The target is ADP-ribose 1''-phosphate phosphatase from Scheffersomyces stipitis.

Target sequence: MIRYIKGDLLGHLPPSKSSVAVFAHACNCQGVWGGGIAAVLRVKFPSTYPLYSGHCQEKGCDPHRLLGTSVVVPSQASDPGNIAGYPPKYIACLFTSDFAQTQEEIVAYTDSAIEALVDQLKELQKTTAIETGQSGKIVVNMPKINAGIFAVPWEKTEAVLKKYDVEFNVYVI

Starting nanobody, numbered sequentially along its chain: QLQLVESGGGLVQAGGSLRLSCTASGSTIGMGWFRQGPGKEREFVAVIYVLNGRTYYVDSVKGRFTISRDNAKNTLYLQMNSLKSEDTAVYYCAASGTDDLSARYWGKGTRVTVSS

This is the structural model for those sequences.
């Protein structure tokens, strides 16, 4: 199920204060959050950036190995993007493109990255109260990823998301 | 909006060299080159990642092509050496936005013809 929510992703609050929110976004493999939502996440969840960047810059490893994968990094209670009374959020980094990829390749990598994310969240759910929706399914909160002028048409990314047994909150302005 | 203007294309004999230039108006975290040969799909050639300076090339041009950027002039270069007939293509300068590295801004292209 996909819900479109008008508003700012960073204002998302789970219905329960005991629930851990997951914020997902598309990331480059070079370890740089330079602009857009990525720069906002860097400012709001600064503890997560070294984890993402370190994952990308692992010695002896080609950064492009990350395409089609995801990493879920915890934030800290002291991060300014976390709200008192709620558990620290997790940031899910989806590695969907790194410049060279065609639209078709980006869609395929998005599919693989979401599959990997879902698997990781199901495992994390065994020990962490991940936000669940009305159906009891895991909730992933995200912007419209891969979108923009001459980017991937959103319908192709939407078709990928519909395959998975999770709920997506897609924040739109 | 980011605008890209390429130059430097032309006719060259096999084994020869050309240098392509691209000026950009605006901020980006990745700049690079794609090319489209006759009857072919557009393909990746090279990228330079702005913030860390790393470069990446398609295998067919490694050792022959060098991508570089003059930060002061906001100008991207592609030095093409040891040119082959299969390098004949329209070369497009491309740039990402600032949020991810998907190539989303494109120049009009500059034609390179390599004669045998």
């Amino acid at each position: 199920m996909i819900r479109y929510i008008k508003g700012d992703l960073l204002g998302h609050l789970p219905p329960s204060k005991s629930s851990v929110a997951v914020f997902a976004h598309a990331c480059n493999c070079q370890g740089v959050w330079g602009g857009g939502i990525a720069a906002v996440l860097r400012v709001k969840f600064p503890s997560t950036y070294p984890l993402y960047s370190g994952h990308c810059q692992e010695k002896g490893c080609d950064p492009h190995r990350l395409l089609g994968t995801s990493v879920v990094v915890p934030s800290q209670a002291s991060d300014p993007g976390n709200i008192a009374g709620y558990p620290p959020k997790y940031i899910a980094c989806l590695f969907t493109s790194d410049f060279a990829q065609t639209q078709e390749e980006i869609v395929a990598y998005t599919d693989s990255a979401i599959e990997a994310l879902v698997d990781q969240l199901k495992e994390l759910q065994k020990t962490t109260a991940i936000e669940t929706g009305q159906s009891g399914k895991i909730v992933v909160n995200m912007p419209k990823i891969n979108a923009g002028i001459f980017a991937v048409p959103w319908e192709k990314t939407e078709a990928v998301l519909k395959k998975y047994d999770v709920e997506f909150n897609v924040y739109v302005i | 909006q980011l605008q890209l203007v390429e130059s430097g294309g032309g006719l060259v004999q096999a084994g020869g060299s050309l240098r392509l230039s691209c000026t950009a108006s605006g901020s980006t975290i990745g700049m690079g080159w794609f090319r489209q040969g006759p009857g072919k799909e557009r393909e990746f050639v090279a990228v330079i990642y702005v913030l860390n300076g790393r470069t990446y090339y398609v295998d067919s041009v490694k050792g022959r092509f060098t991508i570089s950027r003059d930060n002061a002039k906001n100008t991207l270069y592609l030095q093409m050496n040891s040119l082959k007939s299969e390098d004949t293509a329209v070369y497009y300068c491309a740039a990402s936005g600032t949020d991810d590295l998907s190539a989303r801004y494109w120049g009009k292209g500059t034609r390179v013809t390599v004669s045998s």

All the structures and outcomes that follow are computed predictions, not measurements.

## Positions 29, 49 and 97

What does Ile29→Val/Tyr49→Trp/Gly97→Asp do to the nanobody's binding? It slightly enhances predicted binding, and this candidate becomes the running best.

Trp49 lies against the target's Gln30 and Asp98 as tyrosine did, but gives up hydrogen bonds to target His64 and Asp98. Val29 and Asp97 only graze a glycine-rich target loop. Nearby, binder Asp99 gains backbone hydrogen bonding with target Asn28 and contact with Trp33. That may outweigh the losses, though no single swap can take the credit.

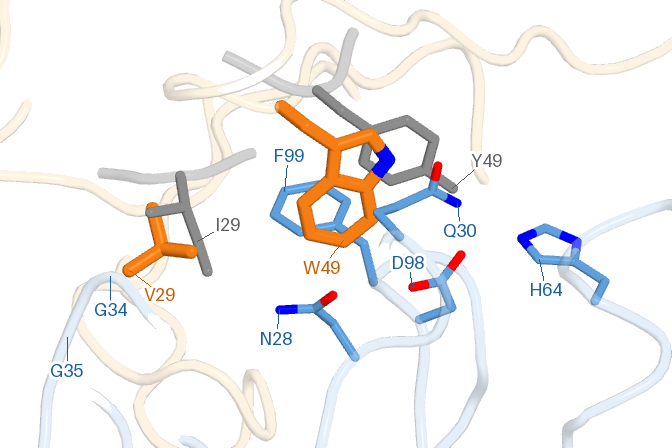
Tyr49→Trp and Ile29→Val, with old side chains in gray, new ones in orange and target residues, including Gln30, Gly34 and Asp98, in blue. Each close-up shows one of several predicted models, with close polar atoms joined by dashes; only those that persist from model to model count as bonds in the text.

## Position 103

Does Ala103→Ile weaken or strengthen the binder's grip? It weakens the modelled grip, so alanine stays.

Alanine only brushes the target's Ala147 and Ala151, whereas isoleucine rests against target Phe99. Meanwhile, binder Asp100 loses a hydrogen bond to the backbone of target Asn146. Despite the added hydrophobic contact, a bulky, branched side chain may fit this loop poorly.

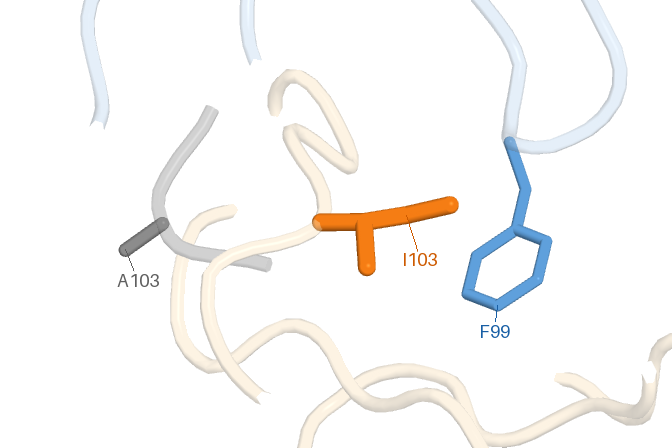
Ala103→Ile beside target Phe99, with the old binder laid onto the new pose.

## Position 56

What's the effect of Tyr56→Asn? Neutral, by prediction, and the running best keeps its tyrosine.

The aromatic ring leans on the target's His64, which the shorter asparagine hardly reaches. Binder Asp100 again loses its bond to target Asn146. Since the outcome scarcely moves, neither contact seems essential.

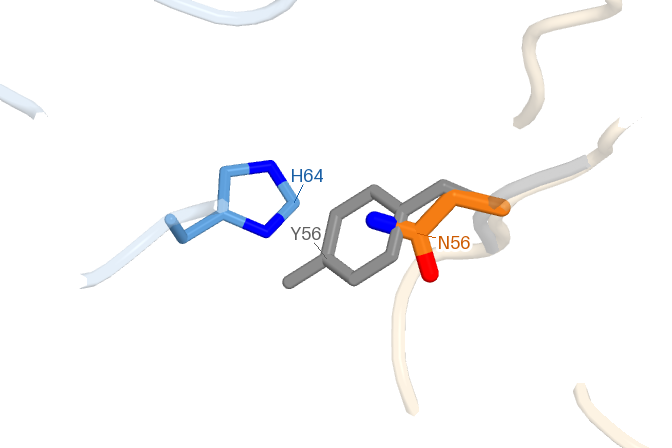
Tyr56→Asn next to target His64.

## Positions 29, 31 and 99

What happens to binding with Val29→Tyr/Met31→Leu/Asp99→Tyr? It is predicted to suffer badly, and the swaps are dropped.

No reliable pose emerges, so only the old contacts offer clues. Val29 and Met31 hardly meet the target, but Asp99 nestles against its Trp33, Gly34, Gly35 and Ala38, hydrogen bonding to the backbone of both glycines. A small carboxylate suits exposed backbone NH groups in a way a large ring cannot. That makes Asp99→Tyr the leading suspect, although the other swaps may contribute.

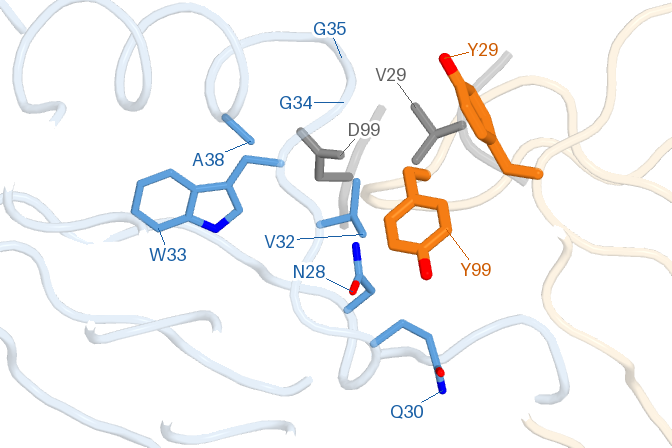
Asp99→Tyr and Val29→Tyr, with target Asn28, Trp33, Gly34 and Gly35.

## Position 102

Does Ser102→Ile loosen or tighten the hold on the target? It tightens the predicted hold greatly, giving a new running best.

Serine rests only on the target's Asn146. Isoleucine keeps that contact and reaches target Ser97, Ile106 and Ala151, while binder Ala103 and Arg104 settle against target Phe99 and Ala151, respectively. This swap comes alone, so it earns the credit. It probably fills a partly hydrophobic hollow that serine is too small and polar to use.

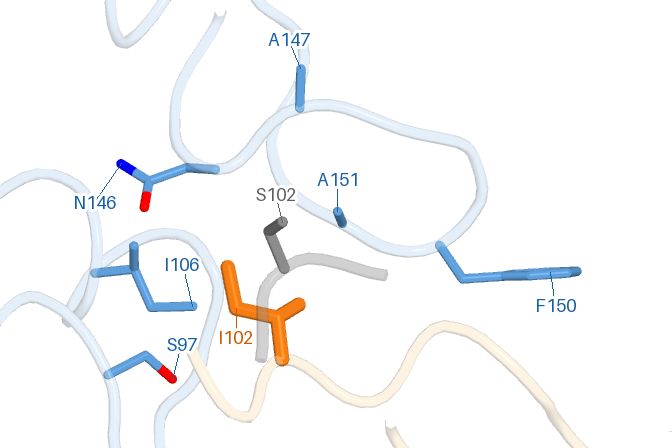
Ser102→Ile among target Ser97, Ile106, Asn146 and Ala151.

## Positions 52, 99 and 101

In brief, what is the effect of Asn52→Tyr/Asp99→Phe/Leu101→Ala? Strongly negative for predicted binding, so the running best stands.

This candidate cannot be placed on the target with confidence. Before the swaps, Asn52 hydrogen bonds to target Gln30, Asp99 holds the glycine-rich loop, and Leu101 touches target Asn28, Asp98 and Phe99. Phenylalanine cannot reproduce aspartate's side-chain hydrogen bonds, so suspicion again falls on a ring at binder position 99, though it is not tested alone.

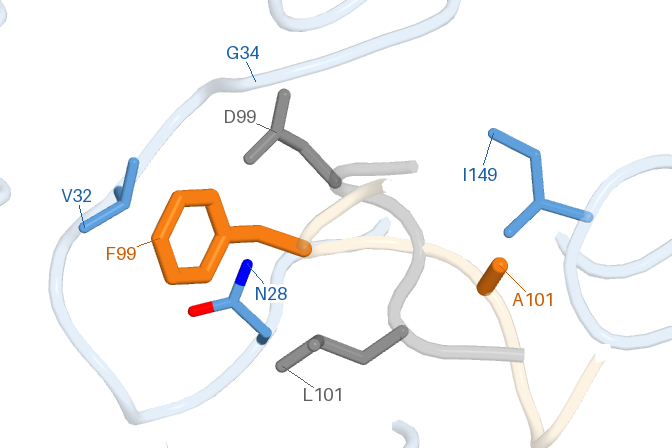
Asp99→Phe and Leu101→Ala near target Asn28, Val32, Gly34 and Ile149, with the old binder laid onto the new pose.

## Positions 49 and 100

How does Trp49→Ser/Asp100→Thr change binding? It sharply impairs computed binding, and neither swap is kept.

Serine loses the indole's contacts with target Gln30 and Asp98 and finds no lasting replacement. Thr100 stays on target Ala26, adds Cys27, and uses its backbone to hydrogen bond with target Ser97 and Asp98. Those gains apparently cannot make up for losing the large ring, the negative charge, or both.

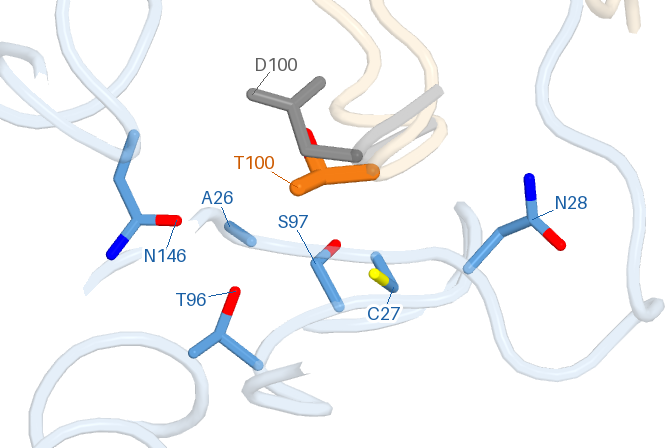
Asp100→Thr with target Ala26, Cys27 and Ser97.

## Positions 49 and 102

Is the grip weaker or stronger with Trp49→Tyr/Ile102→Ala? Much weaker in the prediction, so the running best is unchanged.

Tyr49 recovers its hydrogen bonds to the target's His64 and Asp98. Ala102, however, only skims target Ser97, Ile106 and Ala151, where isoleucine sat snugly. Given how much isoleucine brought on its own, trimming it is the likelier cause, and the restored hydrogen bonds do not rescue the candidate.

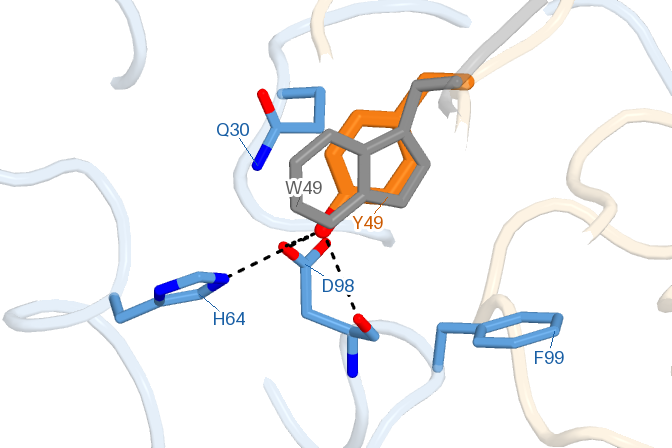
Trp49→Tyr with target Gln30, His64, Asp98 and Phe99.

## Positions 29 and 100

What's the overall effect of Val29→Gln/Asp100→Tyr? Very negative, as modelled, and both swaps are discarded.

Gln29 only brushes the target's Gly34, on which valine rested. Tyr100 keeps target Ala26, reaches Asn146 and hydrogen bonds to the backbone of Ala147. But binder Arg104 loses its own bond to that backbone, and binder Ile102 loses contact with target Ser97. The large ring may be making its contacts at its neighbors' expense.

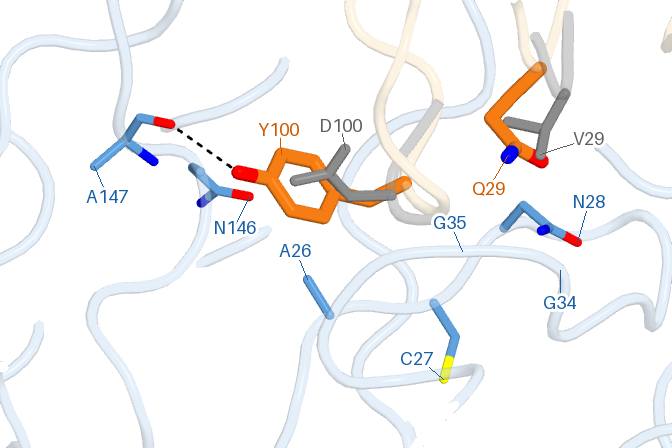
Asp100→Tyr and Val29→Gln, with target Ala26, Gly34, Asn146 and Ala147.

## Positions 52, 94 and 101

What does Asn52→Thr/Ala94→Tyr/Leu101→His do to binding? It is expected to impair it severely, and the candidate is set aside.

Thr52 drops the hydrogen bond to target Gln30, while His101 adds bonds to target Ser97 and Asp98. Tyr94 presses on target Phe99, which alanine scarcely reached, and the binder's Phe34 and Phe44 both lose contact with that ring. One plausible reading is that tyrosine intrudes on an aromatic cluster that already fits well.

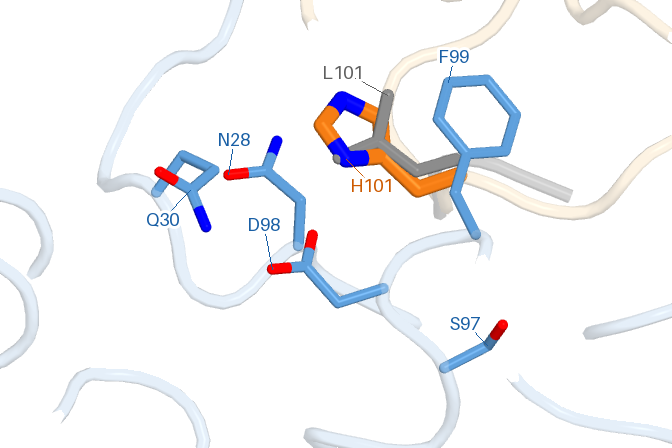
Leu101→His with target Asn28, Gln30, Ser97, Asp98 and Phe99.

## Position 101

Does Leu101→Asn weaken or strengthen the grip? Neither: the predicted grip is essentially unchanged, and leucine stays.

Asparagine touches the same target residues, Asn28, Asp98 and Phe99, and adds a hydrogen bond to Asp98. Both versions form a backbone-to-backbone hydrogen bond with target Phe99. That main-chain link may matter more here than whether the side chain is greasy or polar.

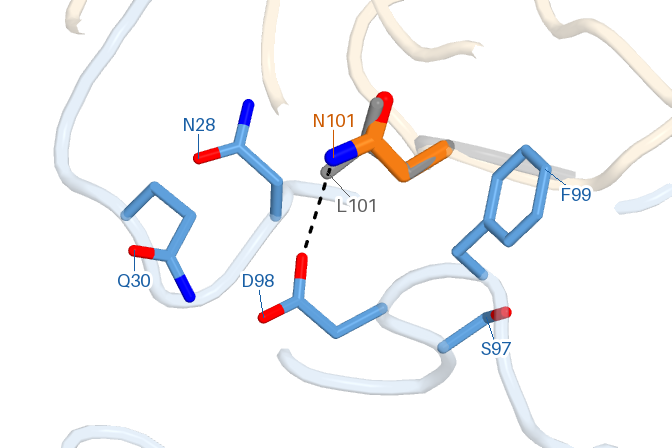
Leu101→Asn beside target Asn28, Asp98 and Phe99.

## Positions 49, 102 and 104

In short, what effect does Trp49→Tyr/Ile102→Ala/Arg104→Lys have? A large negative one on computed binding, so nothing is carried forward.

Tyr49 again hydrogen bonds to target Asp98, and Ala102 again falls short of the patch around target Ile106. Lys104 keeps arginine's contact with target Ala151 but loses its bond to the backbone of Ala147. The first two swaps already fare badly without it, so lysine's own cost is unclear.

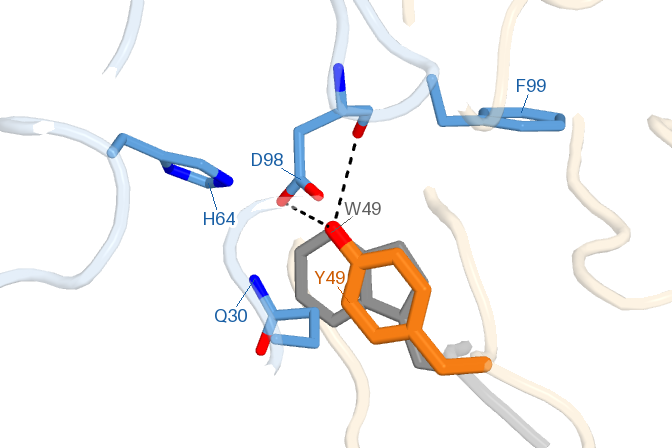
Trp49→Tyr near target Gln30, His64 and Asp98.

## Positions 100 and 103

How does binding respond to Asp100→Leu/Ala103→Val? It falls steeply in the prediction, and the running best holds.

Leu100 spreads beyond target Ala26 to Cys27, Ser97 and Asn146, and Val103 meets target Phe99 as alanine did. However, binder Asp99 loses its backbone pairing with target Asn28. Threonine, tyrosine and leucine at position 100 all add contacts in much poorer candidates. This suggests that aspartate suits the site, though each replacement comes with another swap.

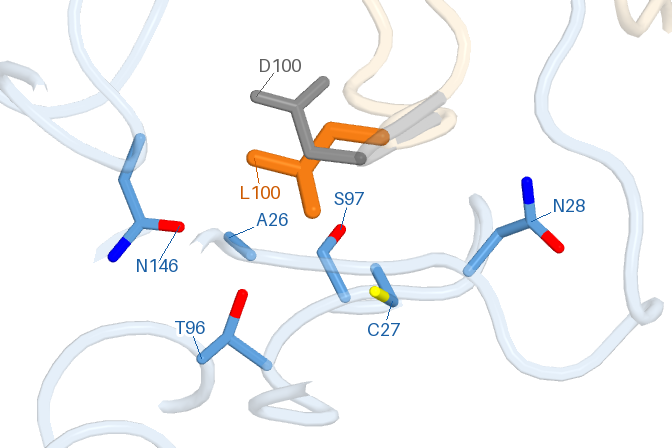
Asp100→Leu among target Ala26, Cys27, Ser97 and Asn146.

## Position 32

Does Gly32→Trp loosen or tighten the binder's hold? It loosens the predicted hold drastically, so glycine remains.

Glycine makes only glancing contact with target Phe99, and with tryptophan there is no trustworthy pose to inspect. The largest side chain may simply have no room here, either blocking the target's ring or disturbing the nanobody's own packing.

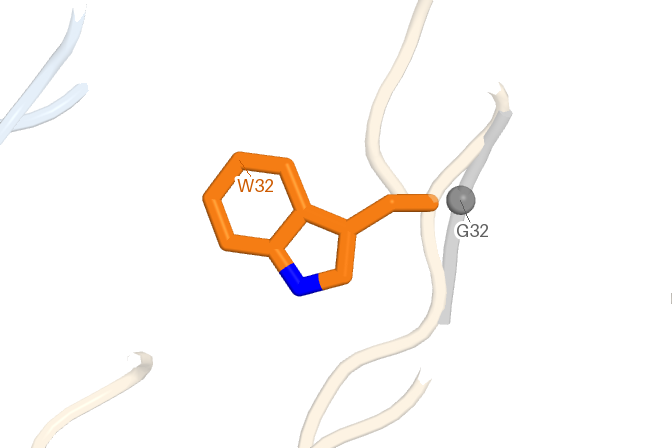
Gly32→Trp, with the old binder laid onto the new pose and no target residue close enough to draw.

## Position 103 again

What's the effect of Ala103→Pro? Positive, by prediction, and proline joins the running best.

Proline rests on target Phe99 just as alanine does, and binder Val29 loses its contact with target Gly34, so the contacts do not explain the gain. Proline restricts the backbone and may steady the loop in its bound shape, without the projecting branches of isoleucine or valine.

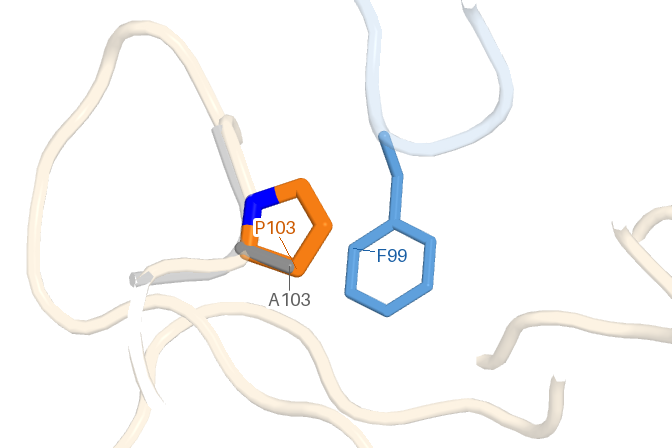
Ala103→Pro beside target Phe99.

## Positions 97 and 101

What does Asp97→Arg/Leu101→Val do to binding? It greatly impairs modelled binding, and both swaps are left behind.

The contacts offer little explanation. Arg97 grazes target Gly35 and Gly36 as aspartate did, and Val101 keeps leucine's partners, including the backbone bond to target Phe99. The charge reversal could be responsible, as could valine's branching close to the backbone.

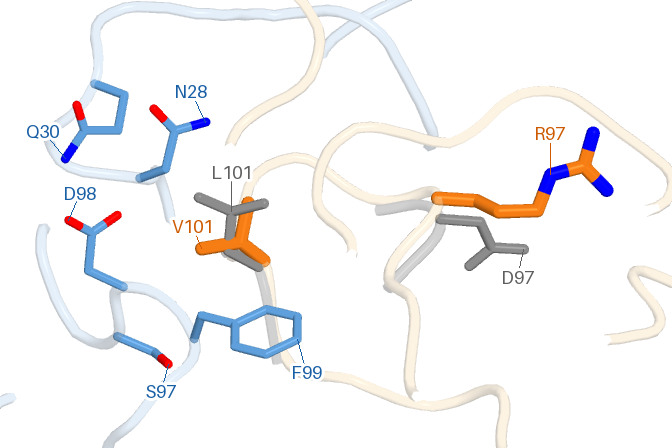
Leu101→Val and Asp97→Arg, with target Asn28, Asp98 and Phe99.

## Positions 52 and 101

Does Asn52→Ile/Leu101→Gly weaken or strengthen the grip? It strengthens the predicted grip, and this candidate becomes the running best.

Ile52 gives up the hydrogen bond to target Gln30 and only skims the surface. Gly101 sheds leucine's packing but keeps the backbone bond to target Phe99. Elsewhere, binder Trp49 reaches target Asn28 and binder Asp97 pairs backbones with target Gly35, although binder Asp99 loses some of its hold on that loop. Glycine may give its neighbors room to settle, but the two swaps cannot be separated.

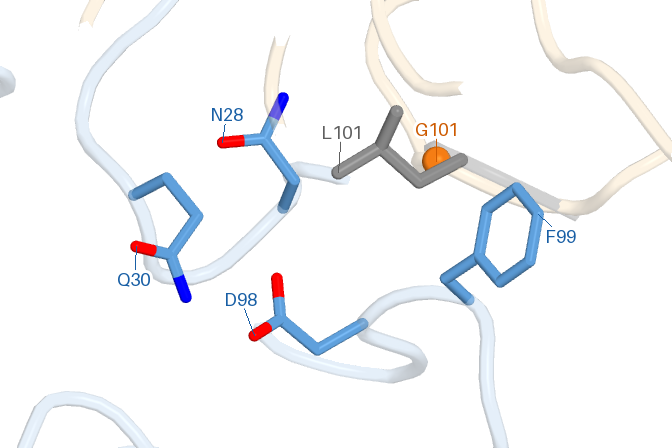
Leu101→Gly with target Asn28, Gln30, Asp98 and Phe99.

## Positions 31 and 94

Put simply, what is the effect of Met31→Trp/Ala94→Lys? Negative for expected binding, so neither swap is kept.

Both positions remain at the fringe of target Phe99 despite their larger side chains. Some contacts appear elsewhere, but binder Ser96 slips off that ring and binder Arg54 leaves target Pro63. The added bulk or charge may shift the interface without offering a useful contact of its own.

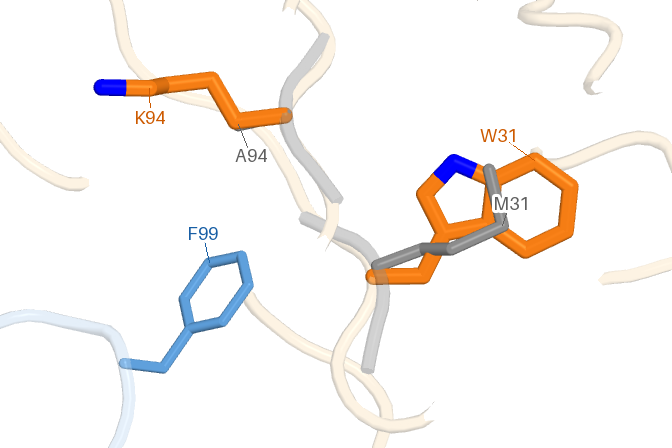
Met31→Trp and Ala94→Lys near target Phe99.

## What this target wants

The best design overall carries Ile29→Val/Tyr49→Trp/Asn52→Ile/Gly97→Asp/Leu101→Gly/Ser102→Ile/Ala103→Pro. It is predicted to bind far better than the starting nanobody, with a confidently modelled interface.

Final sequence: QLQLVESGGGLVQAGGSLRLSCTASGSTVGMGWFRQGPGKEREFVAVIWVLIGRTYYVDSVKGRFTISRDNAKNTLYLQMNSLKSEDTAVYYCAASDTDDGIPRYWGKGTRVTVSS

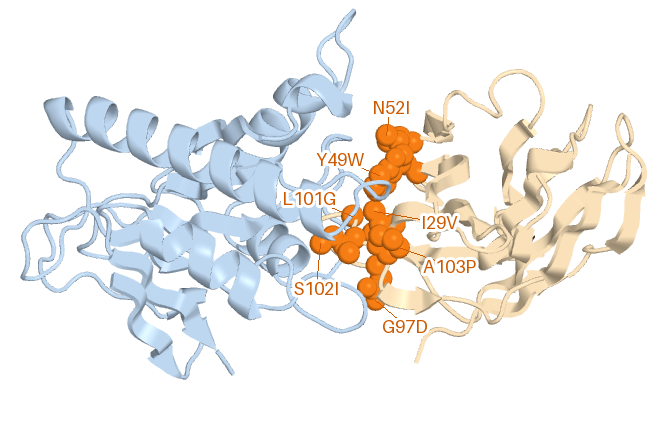
The whole final complex, with the target in pale blue, the binder in pale orange and side chains that differ from the start as orange spheres.

The predictions favor a binder that surrounds the target's Phe99 with a mostly hydrophobic cradle, here built from its own Phe34, Phe44, Val47, Trp49, Ser96 and Pro103. Proline is the preferred residue of those tried at 103, and an aromatic ring appears useful at 49. The clearest single gain comes from isoleucine at binder position 102, a hydrophobic side chain large enough to reach target Ile106 and Ala151.

On the polar side, the predictions favor keeping the binder's Asp97, Asp99 and Asp100, which meet target Gly35, Asn28 and Ala26, respectively, though that evidence comes from combined swaps. Binder position 101 seems to contribute mainly through its backbone bond to target Phe99, for which glycine is enough.

The changes to avoid, by these predictions, are bulk at binder position 32, isoleucine at 103 and a small side chain at 102. Less certainly, the same goes for rings at 99, large residues at 94 and a positive charge at 97. Added contacts alone are a poor guide on this target, since many candidates gain them and still lose predicted binding.